# Substitutions at the interface of a nanobody and a Bacteroidales glycosyltransferase

The target is a glycosyltransferase from Bacteroidales, possibly a single domain of it.

Target sequence: DKLTFFQQADIFALPTFNECFPLVLLEAMEQGLPCISSAVGGTPEIVDEGKTGFLVPCKEVHPLAERIGLLLNNETLRQQMGKAGKKKFENKYTLQCFENNFKKCLEKCLEAE

Starting nanobody (both chains are numbered sequentially, not by an antibody scheme): EVQLVESGGGLVQTGDSLRLSCAASGSTSSISEVAWFRQAPGKQRELVARVIGEFPANYADFAKVRFTISRDTAKQTVYLQMSSLRPEDTAVYYCAVYYRYRYYWGQGTQVTVSS

Folding the sequences together gives this model.
Amino acid sequence: DKLTFFQQADIFALPTFNECFPLVLLEAMEQGLPCISSAVGGTPEIVDEGKTGFLVPCKEVHPLAERIGLLLNNETLRQQMGKAGKKKFENKYTLQCFENNFKKCLEKCLEAE
Amino acid sequence: EVQLVESGGGLVQTGDSLRLSCAASGSTSSISEVAWFRQAPGKQRELVARVIGEFPANYADFAKVRFTISRDTAKQTVYLQMSSLRPEDTAVYYCAVYYRYRYYWGQGTQVTVSS
Repeated sequence: DKLTFFQQADIFALPTFNECFPLVLLEAMEQGLPCISSAVGGTPEIVDEGKTGFLVPCKEVHPLAERIGLLLNNETLRQQMGKAGKKKFENKYTLQCFENNFKKCLEKCLEAE
Repeated sequence: EVQLVESGGGLVQTGDSLRLSCAASGSTSSISEVAWFRQAPGKQRELVARVIGEFPANYADFAKVRFTISRDTAKQTVYLQMSSLRPEDTAVYYCAVYYRYRYYWGQGTQVTVSS
């Protein structure tokens, strides 16, 4: 059960080589997890470096391990970054926010006609 | 990219204070962490203090009482105030920033504390 797994975790790491817009990061943020992700595709838009989590270079193990270790050893930072990520999720990525932003985009297109 | 220049090191006596400065230049608006590290002869580089984003500073145990990291974002400068210096604080002190998803390092400034 993915929801149960997120609720038991302390951090979420996504060391992918290729992503467009990884919904799994949004799911982790919804559960208040600080996220560490490689900086590819859409991940720099989702993860706010130094606020909701960390971005690391693709294909480099040492920066990833260092950022994981930092979060593992600092409970206060984990909780603060997770809280910031959950707030970002609630402000930007809920289904209602998506629907509102899409509606605004359509309205602008109709006005430009 | 980012260039870092440390200054303020030197030879001091046990019990003295020093303030190290680190001037950052280049494209600095996206710096997410500022930190000081040190490396004594024959030892591995170790964290002294760091500030991530707007969160409170984090210090190594040896630095918690005696050292203070601070940042002047308008001047793009990071400081390390060191007090009650001891001979075991003798090291090269390095400024580091986390920028564009990796650390960038200064060339270091030597601090030598004599007995």

Every structure and effect described here is predicted, and none rests on a binding measurement.

## Contacts across the three loops

Variant Phe55→Gly has a far lower predicted target affinity than the parent sequence, which is the best design so far and at this step the starting one. Binder Phe55, in CDR2, lies against target Lys51 and the helical residues Leu77, Gln80 and Met81. With glycine, the nanobody cannot be placed reliably. Losing the ring probably uncovers this largely nonpolar patch, and glycine may also loosen the loop.

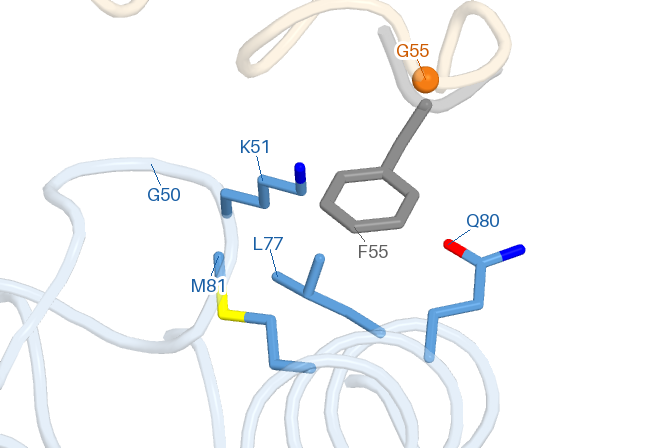
Phe55→Gly near target Lys51, Leu77, Gln80 and Met81, with the old side chain in gray, the new in orange and target residues in blue. Each close-up shows one of several predicted models, with close polar atoms joined by dashes; the description keeps to bonds found in a majority of the models.

Binding under Ser32→Asn, Glu33→Asp and Tyr101→Lys is predicted to be severely impaired. In the parent's CDR1, Ser32 hydrogen-bonds to target Glu49 and Glu33 forms a salt bridge with target Arg67, while Tyr101 of CDR3 covers target Ala39, Leu55, Val56 and Pro57. The variant's position is uncertain. Aspartate shortens the acid's reach and lysine brings charge to a nonpolar surface, but the blame cannot be apportioned.

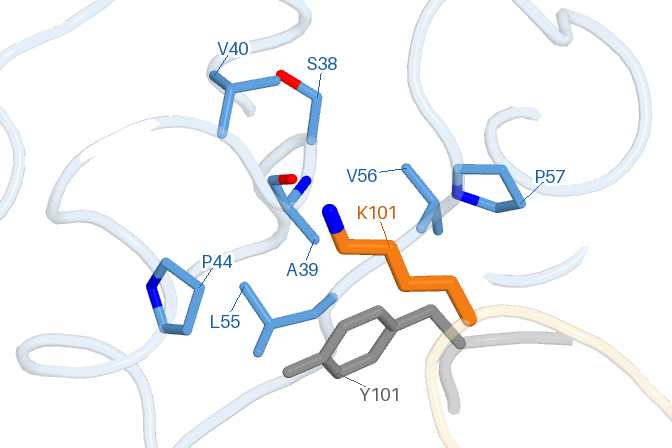
Tyr101→Lys near target Ala39, Leu55, Val56 and Pro57, with the variant laid onto the parent's pose.

The computed verdict on Asn58→Pro is a loss of binding. This CDR2 position only grazes target Asn74, before and after, so the contacts do not explain the result. Proline may strain the nanobody's own backbone.

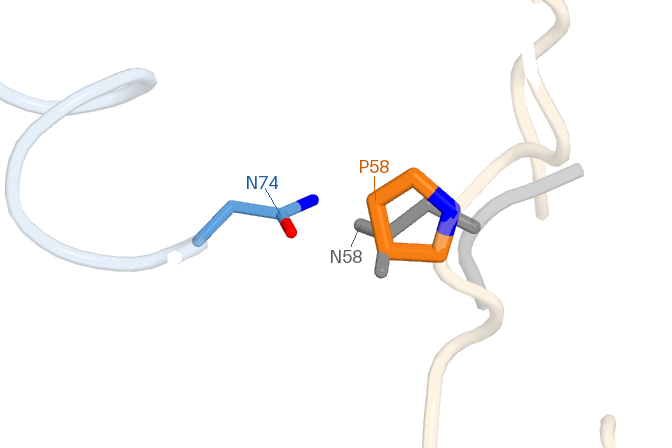
Asn58→Pro beside target Asn74.

The variant combining Val34→Gly, Pro56→Gly and Tyr103→Glu falls far below the parent in predicted affinity. Binder Val34 (CDR1) has no lasting target contact, Pro56 (CDR2) brushes target Gln80, and Tyr103 (CDR3) hydrogen-bonds to target Arg67. No dependable complex emerges afterward. The glycines may destabilize the loops, or glutamate may be repelled by target Glu66; this step cannot distinguish these possibilities.

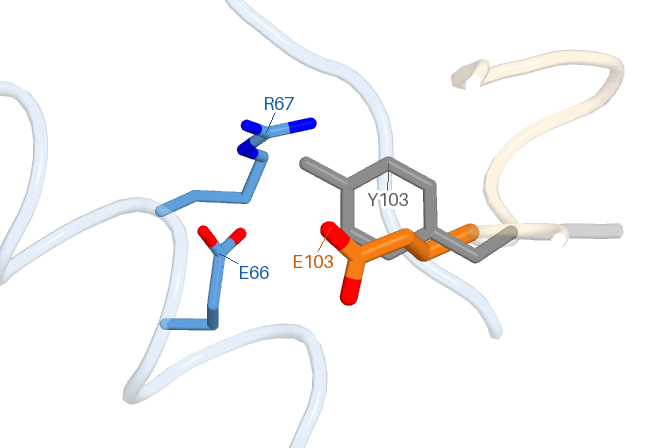
Tyr103→Glu near target Glu66 and Arg67.

## Around target Arg67 and Leu70

Modelled binding under Arg50→Phe is greatly weakened. Binder Arg50, in CDR2, forms a salt bridge with target Glu66 and rests against Leu70 of the same helix, despite the nearby positive charge of target Arg67. Phenylalanine could suit the leucine but offers the glutamate no partner, which may be why the variant has no well-defined placement.

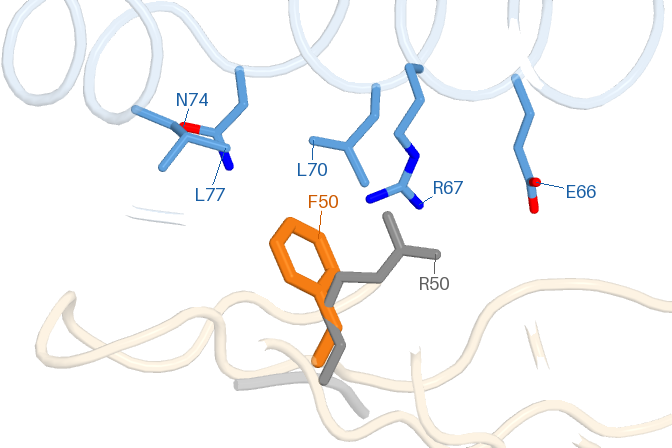
Arg50→Phe near target Glu66, Arg67 and Leu70.

For Ile52→Ala, the prediction is a large loss. Binder Ile52, also in CDR2, fits against target Gly50, Phe54 and Leu70, a hydrophobic surface where strand and helix meet. Alanine is probably too small to fill this space, and the docking becomes uncertain.

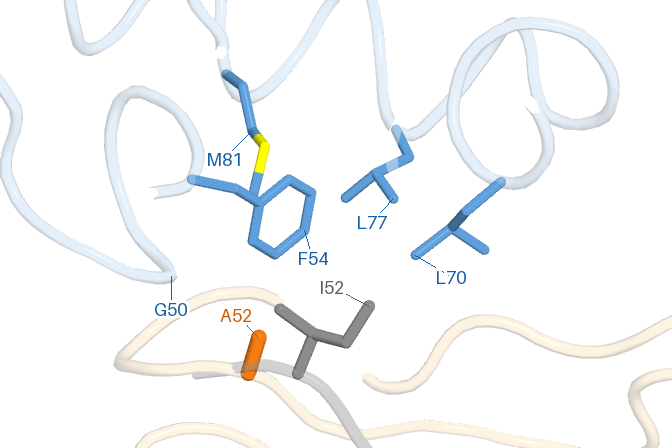
Ile52→Ala near target Gly50, Phe54 and Leu70.

Variant Tyr98→Asp has a much lower expected affinity than the parent. Binder Tyr98, in CDR3, lies against target Glu49 and Arg67 and hydrogen-bonds to the backbone of target Leu55. The aspartate variant cannot be positioned with confidence. Its short side chain probably misses that backbone while adding negative charge near Glu49.

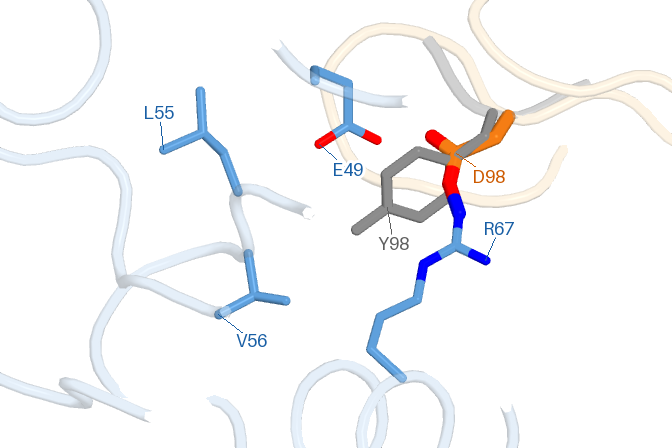
Tyr98→Asp near target Glu49, Leu55 and Arg67.

Binding under Arg50→Lys is predicted to be impaired, though less than with phenylalanine. Lysine keeps the positive charge, yet the model again fails to settle on a complex. Charge alone therefore seems insufficient: arginine's longer reach and flat guanidinium group may be needed to engage target Glu66 and Leu70 together.

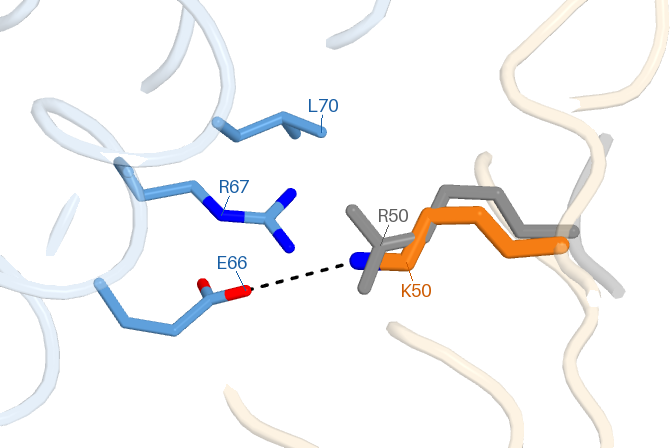
Arg50→Lys near target Glu66, Arg67 and Leu70.

## The CDR2 tip and the CDR3 aromatics

The computed call for Pro56→Glu is essentially no change in binding, and the parent is retained. Proline's slight touch on target Gln80 disappears, and glutamate finds no persistent partner. This binder position appears to contribute little directly.

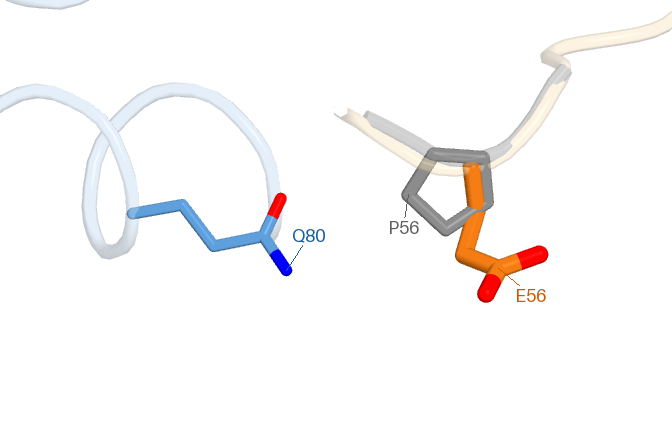
Pro56→Glu beside target Gln80.

Variant Phe55→Ala has a lower predicted affinity than the parent. Alanine only skims target Leu77 and Gln80, and the ring's contacts with target Lys51 and Met81 are gone. The decline is milder than with glycine, perhaps because alanine keeps the loop better ordered, but both results suggest that this patch needs a large side chain.

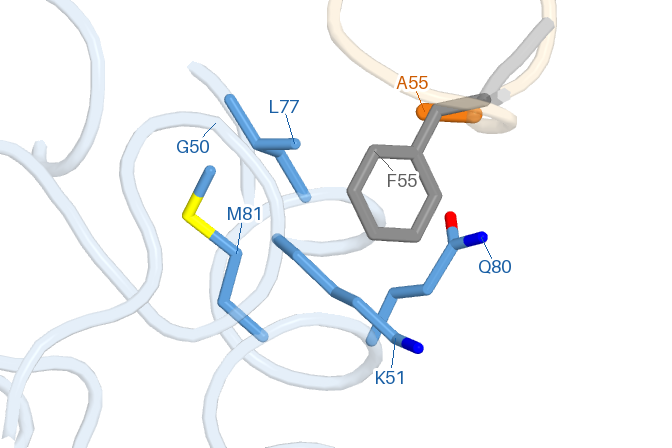
Phe55→Ala near target Lys51, Leu77, Gln80 and Met81.

Under Arg50→Pro, Tyr98→Phe and Arg102→Tyr, modelled binding is severely impaired. These substitutions remove the binder groups that form salt bridges with target Glu66 (Arg50) and Glu60 (Arg102, in CDR3), along with the tyrosine hydroxyl that presumably reaches the target Leu55 backbone. The variant has no reliable placement. Earlier steps make position 50 a suspect, but none of these substitutions is tested alone.

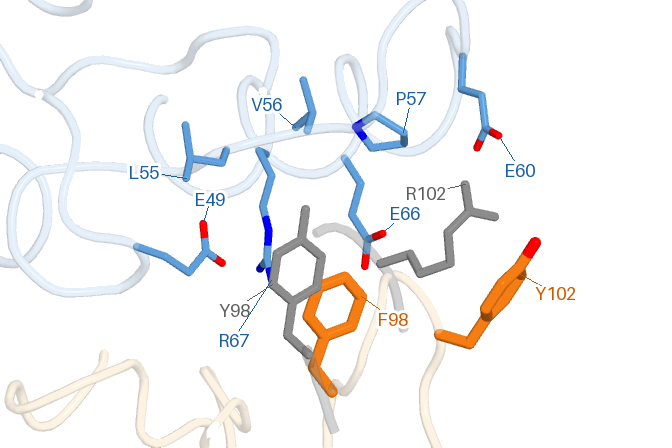
Tyr98→Phe and Arg102→Tyr near target Glu49, Leu55, Glu60 and Arg67.

The prediction for Phe55→Leu, Tyr98→Trp and Tyr101→Leu together is a loss. Binder Leu55 keeps only target Gln80 from the patch that phenylalanine covered. Binder Trp98 hydrogen-bonds to target Glu49 and touches Pro63 and Arg67, but gives up the bond to the target Leu55 backbone. Binder Leu101 retains target Leu55, Val56 and Pro57 while losing Ala39, and the unchanged Tyr103 gains contact with target Glu66. The new contacts apparently fail to offset those lost.

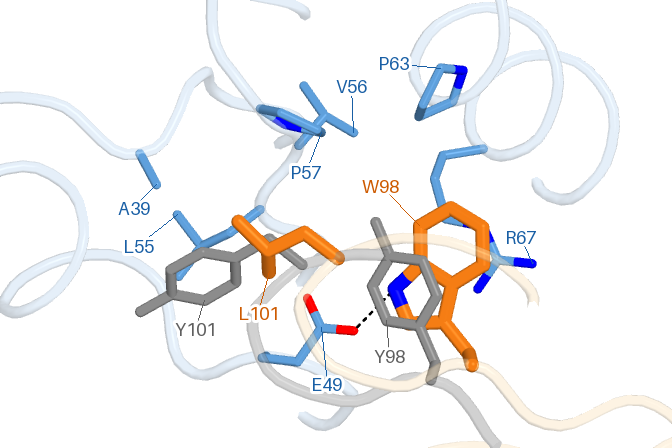
Tyr101→Leu and Tyr98→Trp near target Ala39, Glu49, Leu55, Val56, Pro57, Pro63 and Arg67.

## Target Glu49, Lys51 and the Leu55 strand

Variant Tyr98→Arg has a higher predicted affinity than the parent and becomes the new parent sequence. Like tyrosine, arginine hydrogen-bonds to the backbone of target Leu55 and lies against target Arg67, but it also turns the contact with target Glu49 into a salt bridge. That pairing seems to outweigh the like charge of Arg67. Read alongside the aspartate variant, this suggests that the site prefers a long, positively charged hydrogen-bond donor.

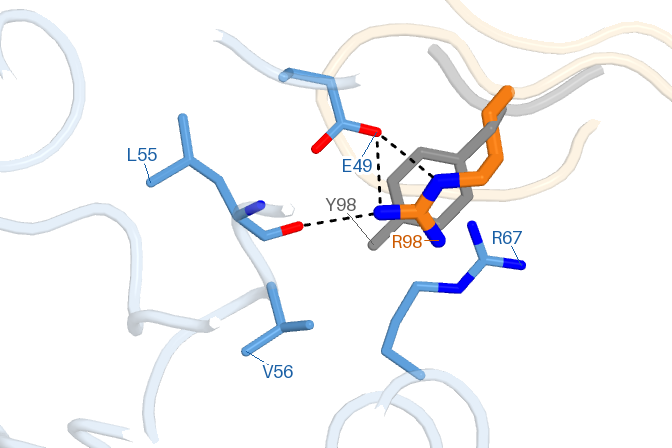
Tyr98→Arg near target Glu49, Leu55, Val56 and Arg67.

Binding under Glu54→Asp, Phe55→Tyr and Tyr101→Trp is predicted to be improved, and all three are carried forward with Arg98. Binder position 54, in CDR2, has no sustained target contact with either acid. Tyr55 preserves the ring's contacts with target Lys51, Leu77, Gln80 and Met81 and adds a hydrogen bond to the Lys51 backbone, presumably through its hydroxyl. Trp101 keeps target Ala39, Leu55 and Val56 and extends to Pro44. Either aromatic substitution could account for the gain, but neither is isolated.

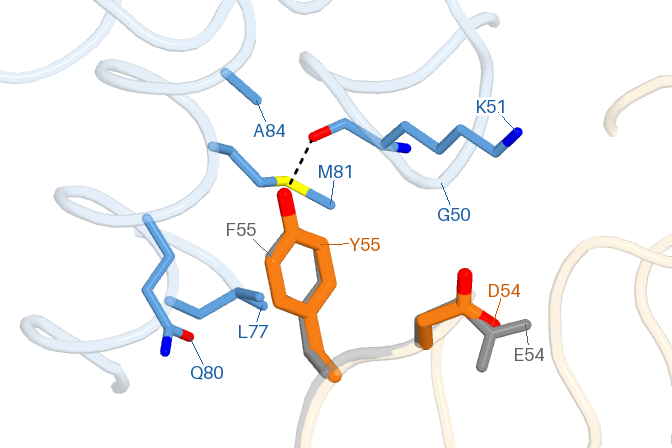
Phe55→Tyr and Glu54→Asp near target Lys51, Leu77, Gln80, Met81 and Ala84.

## Binder Ser32 and the CDR2 contacts

The computed verdict on Ser32→Lys, Ile52→Phe and Tyr55→Arg is a large loss against the updated parent. The original residues supply the hydrogen bond to target Glu49, the fit against target Phe54 and Leu70, and the ring over target Leu77 and Met81, respectively. The variant's docking is unresolved. Phenylalanine may crowd its site and arginine may suit the nonpolar patch poorly, although their separate effects are unknown.

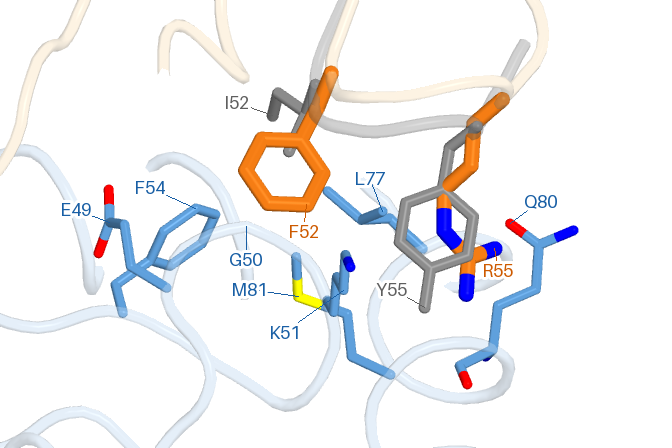
Tyr55→Arg and Ile52→Phe near target Lys51, Phe54, Leu77 and Met81, with the variant laid onto the parent's pose.

The variant with Ser32→Arg, Ile52→Thr and Trp101→Tyr has a lower expected affinity than the parent. Despite its complementary charge, binder Arg32 makes only glancing contact with target Glu49, and serine's hydrogen bond is lost. The smaller, more polar Thr52 keeps target Gly50 and Phe54 but no longer reaches Leu70. Tyr101 exchanges target Pro44 for Glu49 and Pro57 while keeping Ala39, Leu55 and Val56. Any of these changes could contribute.

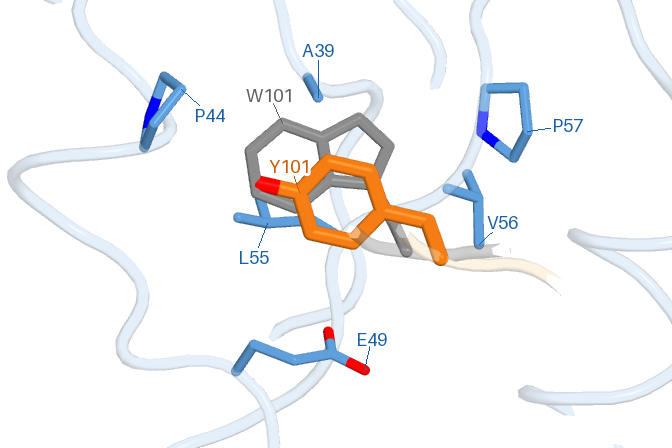
Trp101→Tyr near target Ala39, Pro44, Glu49, Leu55, Val56 and Pro57.

Binding under Arg50→Tyr, Asn58→Ser and Arg98→Asp is predicted to be greatly impaired. The binder loses the arginines that pair with target Glu66 and Glu49, while position 58 had only a marginal contact with target Asn74. No trustworthy complex is obtained. The result agrees with the earlier single substitutions that put an aromatic ring at position 50 or aspartate at 98.

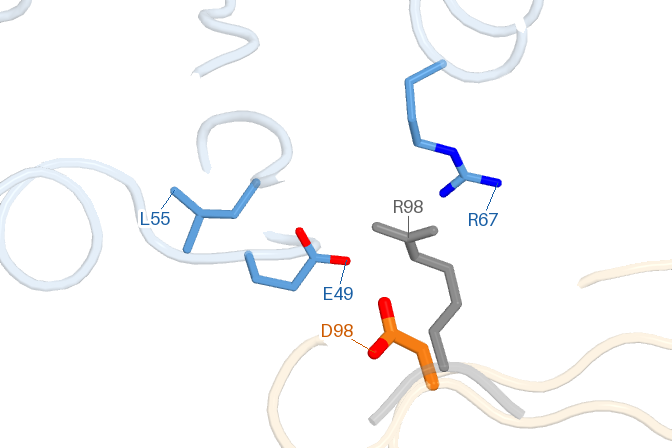
Arg98→Asp near target Glu49, Leu55 and Arg67, with the variant laid onto the parent's pose.

## The interface as a whole

The best design carries Glu54→Asp, Phe55→Tyr, Tyr98→Arg and Tyr101→Trp. Its predicted binding is far better than that of the starting nanobody, although the modelled interface is only moderately certain.

Final sequence: EVQLVESGGGLVQTGDSLRLSCAASGSTSSISEVAWFRQAPGKQRELVARVIGDYPANYADFAKVRFTISRDTAKQTVYLQMSSLRPEDTAVYYCAVRYRWRYYWGQGTQVTVSS

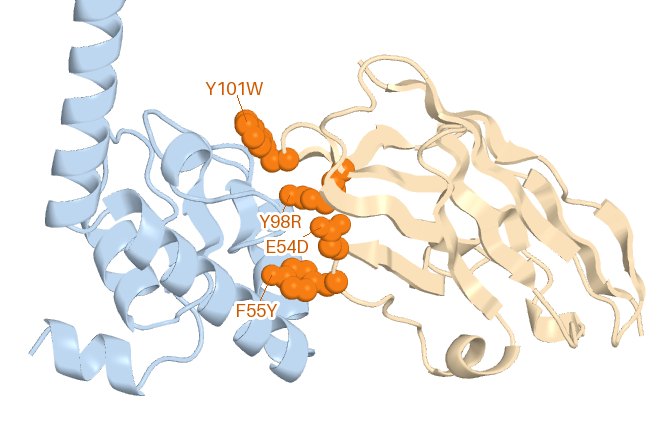
The final complex, with the target in pale blue, the binder in pale orange and the side chains that differ from the start as orange spheres.

The predictions favor a binder that covers the target's nonpolar patches and pairs long basic side chains with its glutamates. Single substitutions give the firmest support to four binder positions: arginine at 50 for target Glu66 and Leu70, isoleucine at 52 for target Phe54 and Leu70, an aromatic ring at 55 for target Leu77 and Met81, and arginine at 98 for target Glu49 and the Leu55 backbone. Tyrosine at 55 and tryptophan at 101, the latter spanning target Ala39, Pro44, Leu55 and Val56, are favored as part of a combination.

The best model also retains binder Ser32 against target Glu49, Glu33 and Tyr103 against target Arg67, and Arg102 against target Glu60 and Pro57, although none of these was changed alone. Binder position 56 tolerates glutamate. The predictions disfavor small residues at 52 or 55, aspartate at 98, proline at 58, and every replacement tried for Arg50, even lysine.